# Designing a minibinder against an elongation factor domain protein

The target is an arthropod protein containing a translation elongation factor EFTu/EF1A C-terminal domain.

Target sequence: MVMAKPGTVKSHDHLETQVYVLSKEEGGRPKPFTSYFQPQMFCLTWDTSCQVTIPDKEMVMPGEDSKLILRLFKPMVIEQGQRFTLRDGMQTLGTGVVTKILPSLKEDDRQQLLEGKKAREKRLAAQSAKN

Starting binder: SRRRRRLRREKARVLARIDRSFRRAYRRMKRRIKSPDAFRMARHVRRLKRFKVMAAGSIREARRQERRFRRFLRRLERFYRQ

This is the structural model for those sequences.
């Protein structure tokens, strides 16, 4: 049944998570990443691009656990305790769990997030236009 | 106020030290590291640390960001050194 009352099935765009990042030997992406990295978040029913903030350190290396703050490009149905996968293109980054639902992104913050997405898409489109 | 001026002055000194640490690390990395990702990451984190220093409400916090930045540079160089 998809016709639930408003507020009984909630979408969220701002998550605190705990993620294990696969090592190269485990088949994961072999490079570290820093805040503002933009992987894709996958759950059983959906996927979305997101922007990462790493609150406790400056980078996460393959094989490390880390708290990650995720700002989703689209609000998605999700709850605390949900497990998920992160990918960067075809490379698996790691797996995690939602530990807290954070306050929704303010309009200015969402606008800024989406503007950054447009800039990235413009660069990728320009590269593709070379045929 | 005197307190705000003192904070601004110390932040400027911290930013200068961050930039010096960055330049020294960048020079060392150019001799030993081929991966463009290492250099992109160093520049990115420098920018983030500069923002955090400018936004800091205390000298203590600004200096903490400087110490974390220097540690980050060492870890980055060590990871990519090949």
């Amino acid at each position: 049944m998809v016709m639930a009352k408003p507020g009984t099935v909630k979408s969220h765009d701002h998550l605190e998570t705990q993620v294990y990042v696969l090592s190269k030997e485990e088949g994961g992406r072999p490079k570290p990443f820093t805040s503002y990295f933009q992987p894709q978040m996958f759950c059983l029913t959906w996927d979305t691009s997101c922007q990462v903030t790493i609150p406790d350190k400056e980078m996460v290396m393959p094989g490390e656990d880390s708290k990650l703050i995720l700002r989703l490009f689209k609000p998605m149905v999700i709850e605390q305790g949900q497990r998920f996968t992160l990918r960067d293109g075809m490379q698996t980054l790691g797996t995690g769990v939602v530990t807290k639902i954070l306050p929704s992104l303010k309009e200015d913050d969402r606008q800024q997030l989406l503007e950054g997405k447009k800039a990235r898409e413009k660069r990728l489109a320009a590269q593709s236009a070379k045929n | 106020s005197r307190r705000r001026r003192r904070l601004r002055r110390e932040k400027a000194r911290v930013l200068a030290r961050i930039d010096r640490s960055f330049r020294r690390a960048y020079r060392r990395m150019k001799r030993r590291i081929k991966s463009p990702d290492a250099f992109r990451m160093a520049r990115h984190v420098r920018r983030l640390k500069r923002f955090k220093v400018m936004a800091a409400g205390s000298i203590r916090e600004a200096r903490r960001q400087e110490r974390r930045f220097r540690r980050f540079l060492r870890r980055l160089e060590r990871f990519y050194r090949q």

All structures and binding changes described here are computational predictions, unconfirmed by measurement.

## Variant 1

R68->Q + F72->D, both in binder helix 3, comes out behind the starting design in the prediction. R68 forms a salt bridge with target E58, whereas Q68 makes no steady contact. F72 rests on target E58 and M59, but D72 keeps only M59. The binder shifts, and its K52 pairs with E58 while its D37 loses a salt bridge to target K31. Trading a positive charge for a negative one near E58 is plausibly costly.

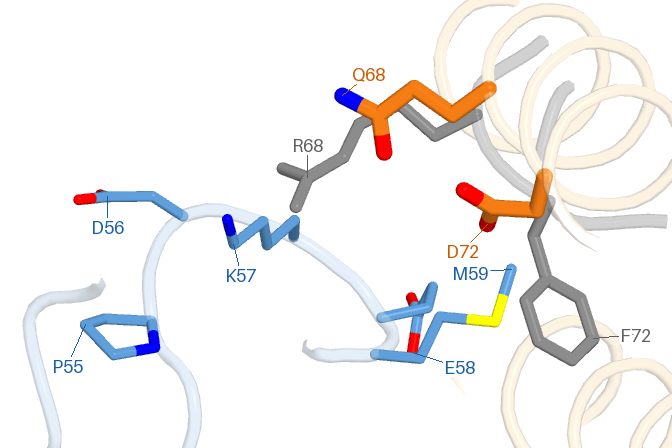
R68->Q and F72->D near target E58 and M59, with old side chains gray, new ones orange and target residues blue. Each close-up shows one of several predicted models, with close polar atoms joined by dashes; some don't hold up in repeat predictions, and the text doesn't count them.

## Variant 2

With L48->V + R68->K, the binder falls behind in the prediction. In helix 2, L48 lies against target Y36, which the shorter valine only grazes. K68 still touches target E58 but forms no salt bridge, suggesting that positive charge needs the right reach and geometry. Either loss could matter.

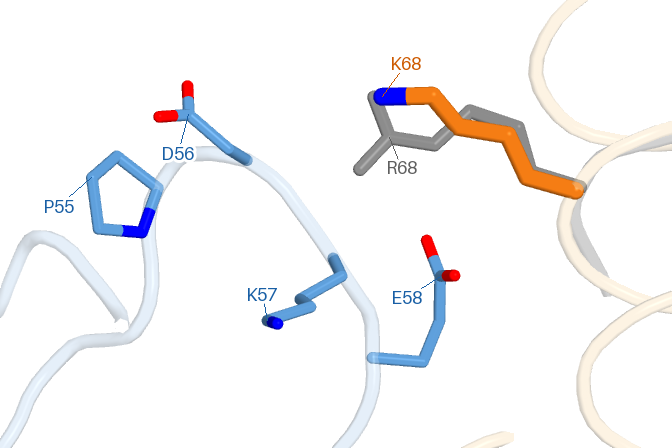
R68->K beside target P55 through E58.

## Variant 3

R75->L + L76->S comes out far behind in the prediction, with no reliable placement on the target. In the incumbent, the best design so far, R75 of helix 3 lies along target M61 and pairs with E64, while L76 covers target M59. Leucine cannot form that salt bridge, and serine offers little nonpolar surface to a methionine.

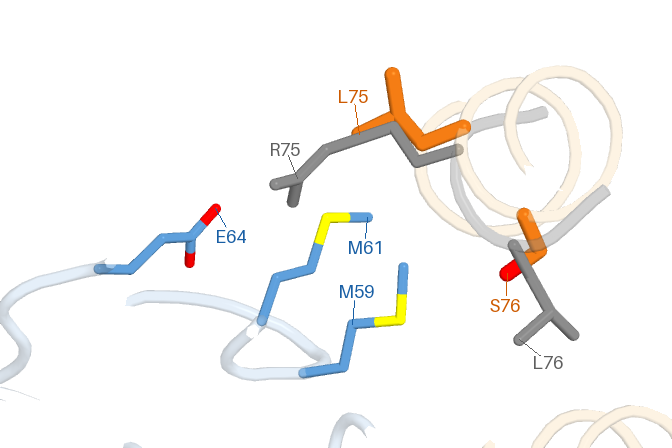
R75->L and L76->S laid onto the earlier pose, near target M59, M61 and E64.

## Variant 4

R75->M + F79->L also lands far behind in the prediction and has no dependable binding arrangement. Methionine lacks the charge that pairs R75 with target E64. The ring of F79 spans target P32, M61 and P62, a nonpolar patch that leucine may cover less well.

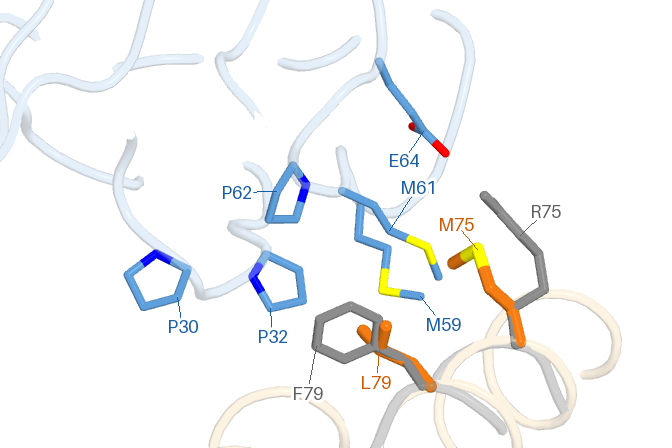
R75->M and F79->L laid onto the earlier pose, near target P32, M61, P62 and E64.

## Variant 5

F51->H + M54->H comes out ahead in the prediction and becomes the incumbent. Both replacements make helix 2 more polar, but neither position touches the target steadily before or after. The contacts do not explain the gain.

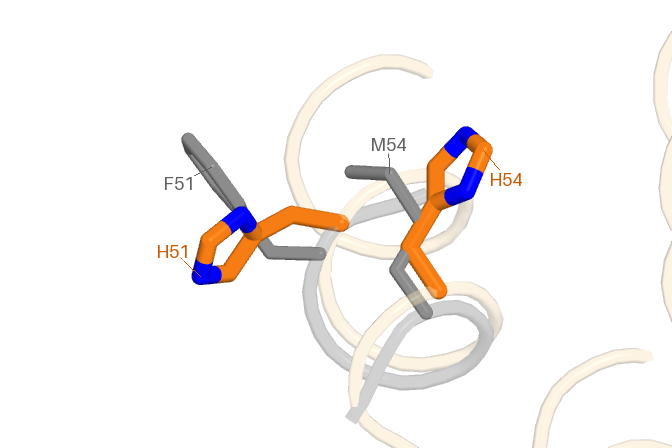
F51->H and M54->H, with no target residue close enough to draw.

## Variant 6

M41->Y + V45->T, in helix 2, puts the binder far behind in the prediction. M41 sits on target P32 and T34, and V45 on target T34 and E58. Y41 reaches P32 and M59, and T45 keeps only E58, so both leave T34. Binder H44 also loses its hydrogen bond to the target S35 backbone, L48 leaves target Y36, and R68 stops packing against E58. The bulkier or more polar side chains probably disturb how the helix sits.

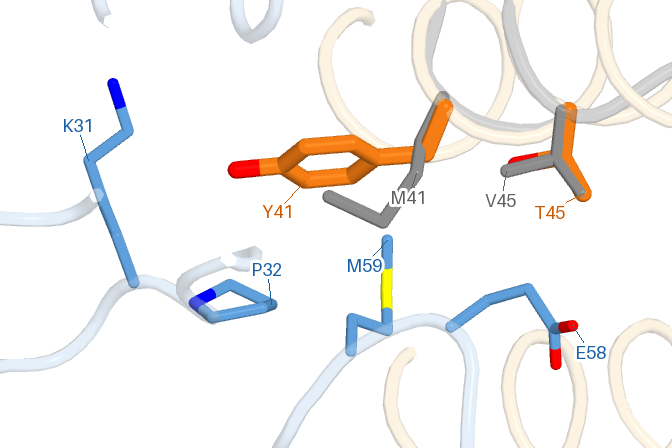
M41->Y and V45->T near target P32, E58 and M59, with the old binder laid onto the new pose.

## Variant 7

S35->D + R47->I + K52->D + G57->S comes out ahead in the prediction, and all four replacements carry forward. None of the old residues has a steady target contact. Now D35, in a binder loop, forms a salt bridge with target K31, and I47 in helix 2 makes a nonpolar contact with target L124. D52 and S57 remain uninvolved.

Binder H44 gains a hydrogen bond to target E121, and H54 one to the target S128 backbone, although binder R40 approaches the like-charged target K117. Wider engagement of this helical region of the target may explain the gain, but no single replacement can be credited.

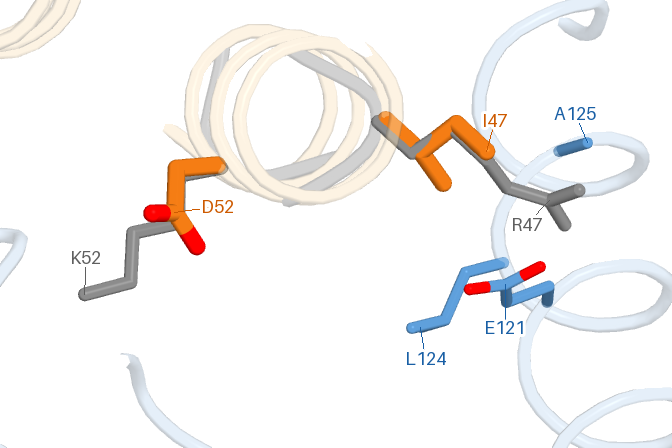
R47->I and K52->D with target E121, L124 and A125, the old binder laid onto the new pose.

## Variant 8

L48->F + H51->Y ends up behind in the prediction. F48 keeps leucine's contact with target Y36 and adds target L124. In the incumbent, H51 touches L124, hydrogen-bonds to target Q127 and makes a backbone hydrogen bond with target S128. Y51 rests against L124 and Q127 but forms neither bond, and the extra packing apparently fails to compensate.

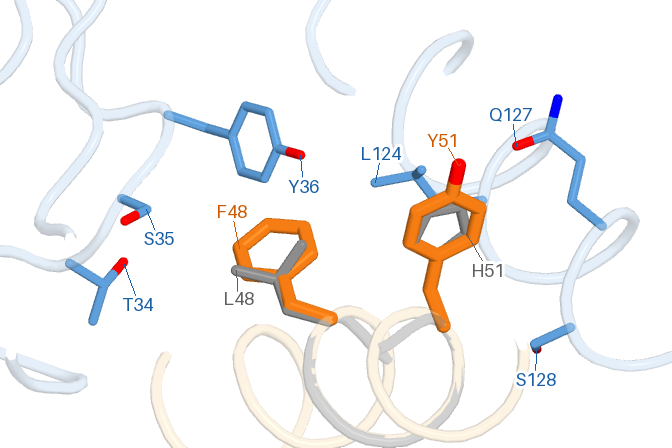
L48->F and H51->Y near target Y36, L124, Q127 and S128.

## Variant 9

The prediction puts L76->M + F79->H far behind. M76 preserves the contact with target M59, while H79 keeps target P32 and M61 but loses P62. Elsewhere, binder I47 gains contact with target E121, and D35 loses its salt bridge to target K31. A smaller, polar ring likely suits the proline and methionine patch poorly, though M76 may share the blame.

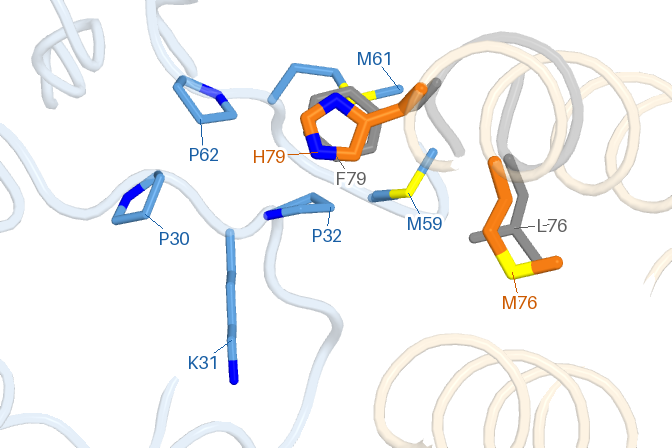
L76->M and F79->H near target P32, M59, M61 and P62.

## Variant 10

R68->I + R75->M comes out far behind in the prediction, and its position on the target is uncertain. The incumbent's R68 and R75 pair with target E58 and E64, and hydrogen-bond to the target backbone at P55 and M59, respectively. Nonpolar side chains can do neither job. Removing the like-charge approach of R75 to target K57 seems not to offset this.

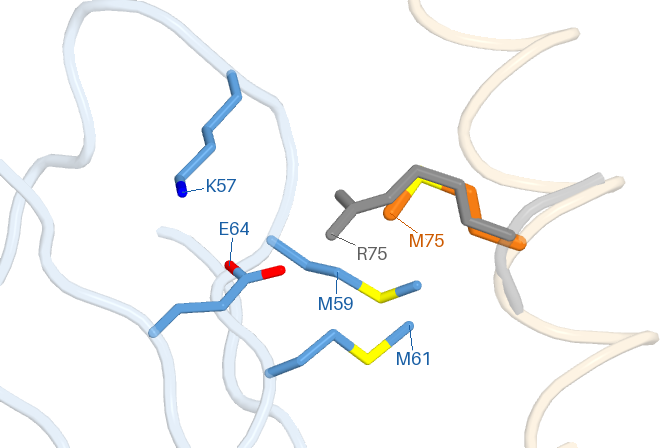
R75->M near target K57, M59, M61 and E64.

## Variant 11

L48->F + R50->F + F72->E + Y80->W trails far behind in the prediction, without a trustworthy model of the complex. In the incumbent, these positions respectively meet target Y36, skim S128, cover E58 and M59, and rest on P32. Glutamate near the acidic E58 is a plausible liability, but the three new aromatic side chains could also interfere.

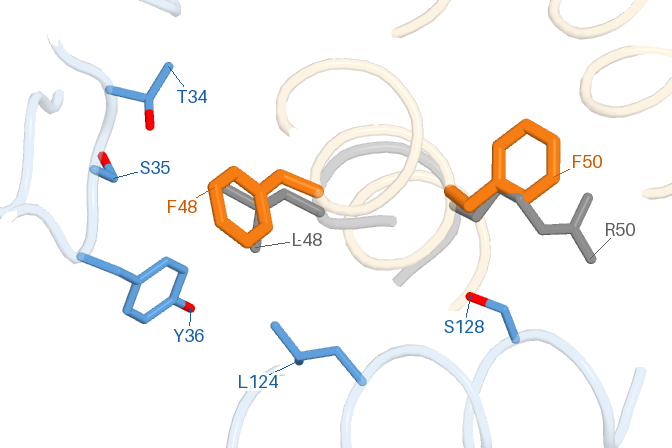
L48->F and R50->F near target Y36, L124 and S128.

## Variant 12

R40->D + H54->R comes out ahead in the prediction and takes over as the incumbent. Where R40 of helix 2 faces target K117 with a like charge, D40 forms a salt bridge. R54 retains histidine's packing and hydrogen bond to the backbone at target S128. Binder H44 now touches K117, and R43 pairs with target E121 while also nearing K117. The charge reversal is the likelier cause, although it is not tested alone.

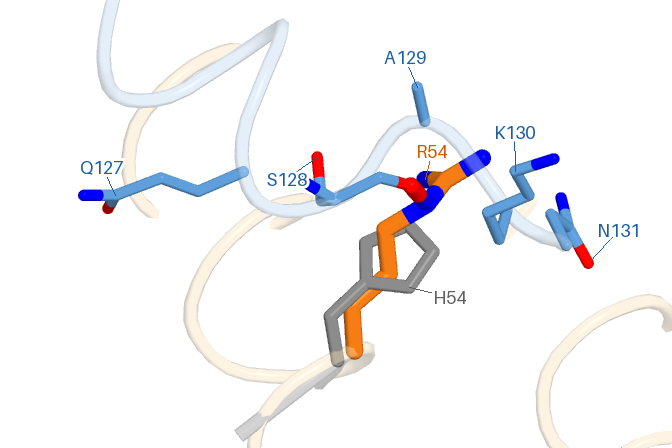
H54->R beside target Q127 through N131.

## Variant 13

A12->K + D35->E + R43->S + R68->V finishes far behind in the prediction, with no convincing placement. A12, in helix 1, has no steady contact in the incumbent, while D35, R43 and R68 pair with target K31, E121 and E58. Glutamate keeps the charge at 35, but serine and valine cannot form salt bridges, which may account for the decline.

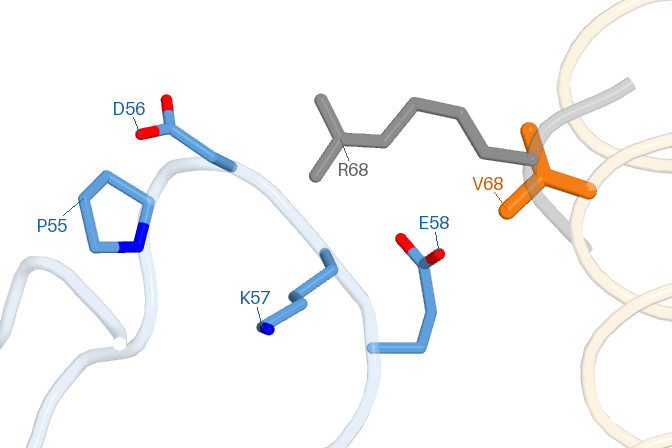
R68->V beside target P55 through E58.

## Variant 14

With F72->I + R75->W, the binder drops far behind in the prediction, and its docking is unresolved. Isoleucine removes the flat ring lying over target E58 and M59. Tryptophan is large but cannot reproduce the salt bridge from R75 to target E64, so bulk seems a poor substitute for charge here.

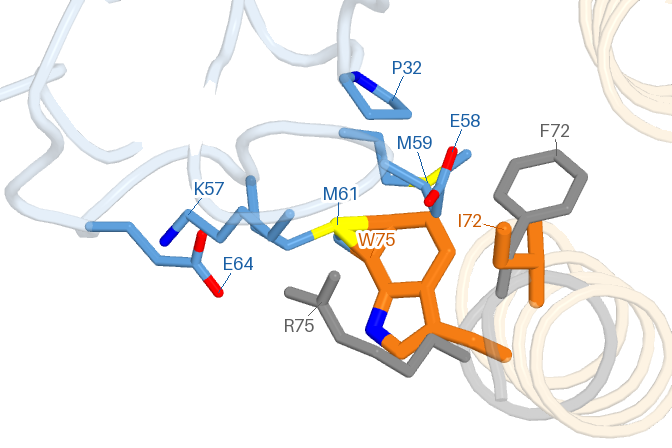
F72->I and R75->W near target E58, M59, M61 and E64.

## Variant 15

L15->F + L48->I comes out about level in the prediction, so the incumbent stays. L15, in helix 1, has no steady target contact, and F15 only brushes target S128. I48 meets target Y36 as leucine does, suggesting that an aliphatic side chain of the same size is tolerated.

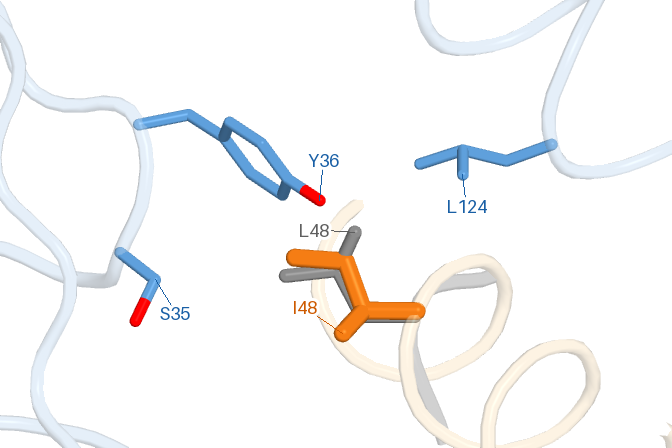
L48->I near target S35, Y36 and L124.

## Variant 16

A12->S + R43->E + H44->N + F72->E comes out far behind in the prediction. Position 12 still makes no steady contact. E43 gives up arginine's salt bridge to target E121. H44 lies against target K117 and E121 and hydrogen-bonds to the latter, whereas N44 scarcely reaches target T34 and E121.

E72 keeps the contacts with target E58 and M59 and adds hydrogen bonds to their backbone. Binder M41 and V45 gain contact with M59, and D37 with target K31. However, V45 leaves T34, and binder D35 and D40 lose their salt bridges to K31 and K117. The broken charge pairs probably outweigh the gains.

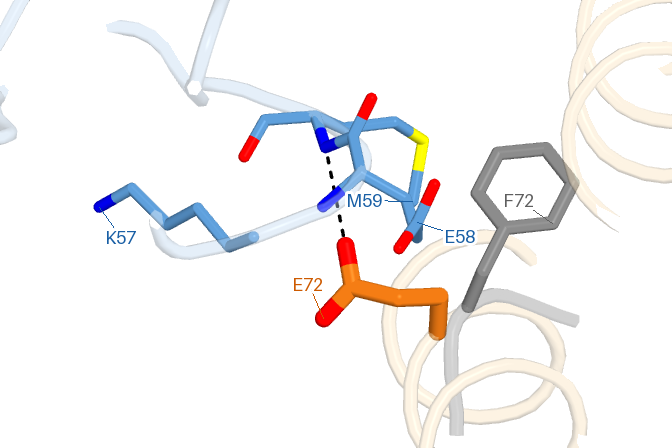
F72->E beside target K57, E58 and M59.

## Variant 17

H44->R + K49->R + H51->R + R54->M is far behind in the prediction. R44 exchanges histidine's contacts for a hydrogen bond to target T34 and a like-charge approach to target K117. R49 keeps lysine's salt bridge to target E58 but not its packing. R51 only skims target L124 and nearby residues, where H51 packs steadily. M54 touches target S128, K130 and N131 but loses the hydrogen bond to S128.

Binder R43 and I47 also lose their contacts with target E121, and R43 moves away from K117. Together, these changes suggest a looser hold on the target's helical region.

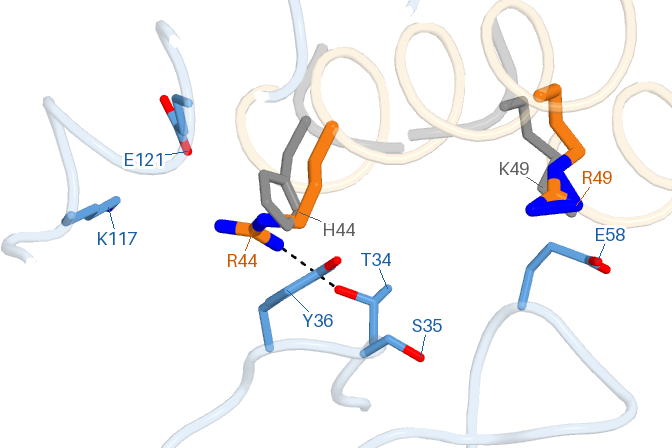
H44->R and K49->R near target T34, E58, K117 and E121.

## What the target wants

The best design overall is variant 12, which comes out far ahead of the start in the prediction and has a confidently modelled interface. It carries S35->D + R40->D + R47->I + F51->H + K52->D + M54->R + G57->S.

Final binder: SRRRRRLRREKARVLARIDRSFRRAYRRMKRRIKDPDAFDMARHVRILKRHDVRAASSIREARRQERRFRRFLRRLERFYRQ

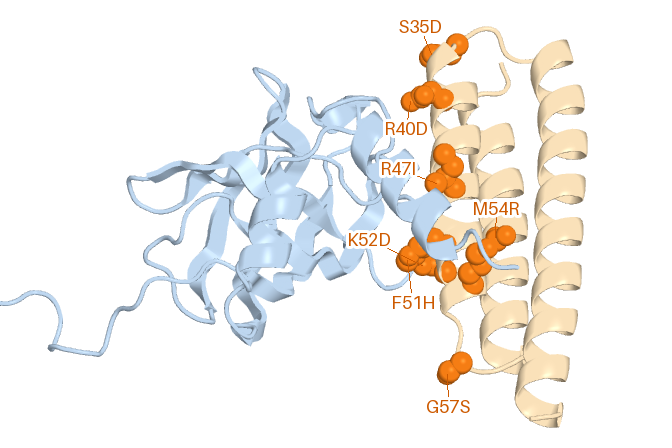
The final complex, target pale blue and binder pale orange, with side chains that differ from the start as orange spheres.

Because replacements always come in groups, preferences at single positions are inferences. On binder helix 3, the predictions favor arginines at 68 and 75, which pair with target E58 and E64 and bond to nearby backbone. They also favor F72, L76, F79 and Y80 as nonpolar cover for target M59, M61, P32 and P62.

On binder helix 2, they favor M41 and V45 against target T34, leucine or isoleucine at 48 against target Y36, and K49 against target E58. Acidic residues at binder 35, 37 and 40 complement target K31 and K117. Binder R43, H44 and I47 engage target E121, H51 rests on target L124, and arginine or histidine at 54 hydrogen-bonds to the target S128 backbone.

The predictions argue against replacing either helix 3 arginine, putting an acid at binder 72, shrinking F79, or adding positive charge at binder 40 or 44, close to target K117.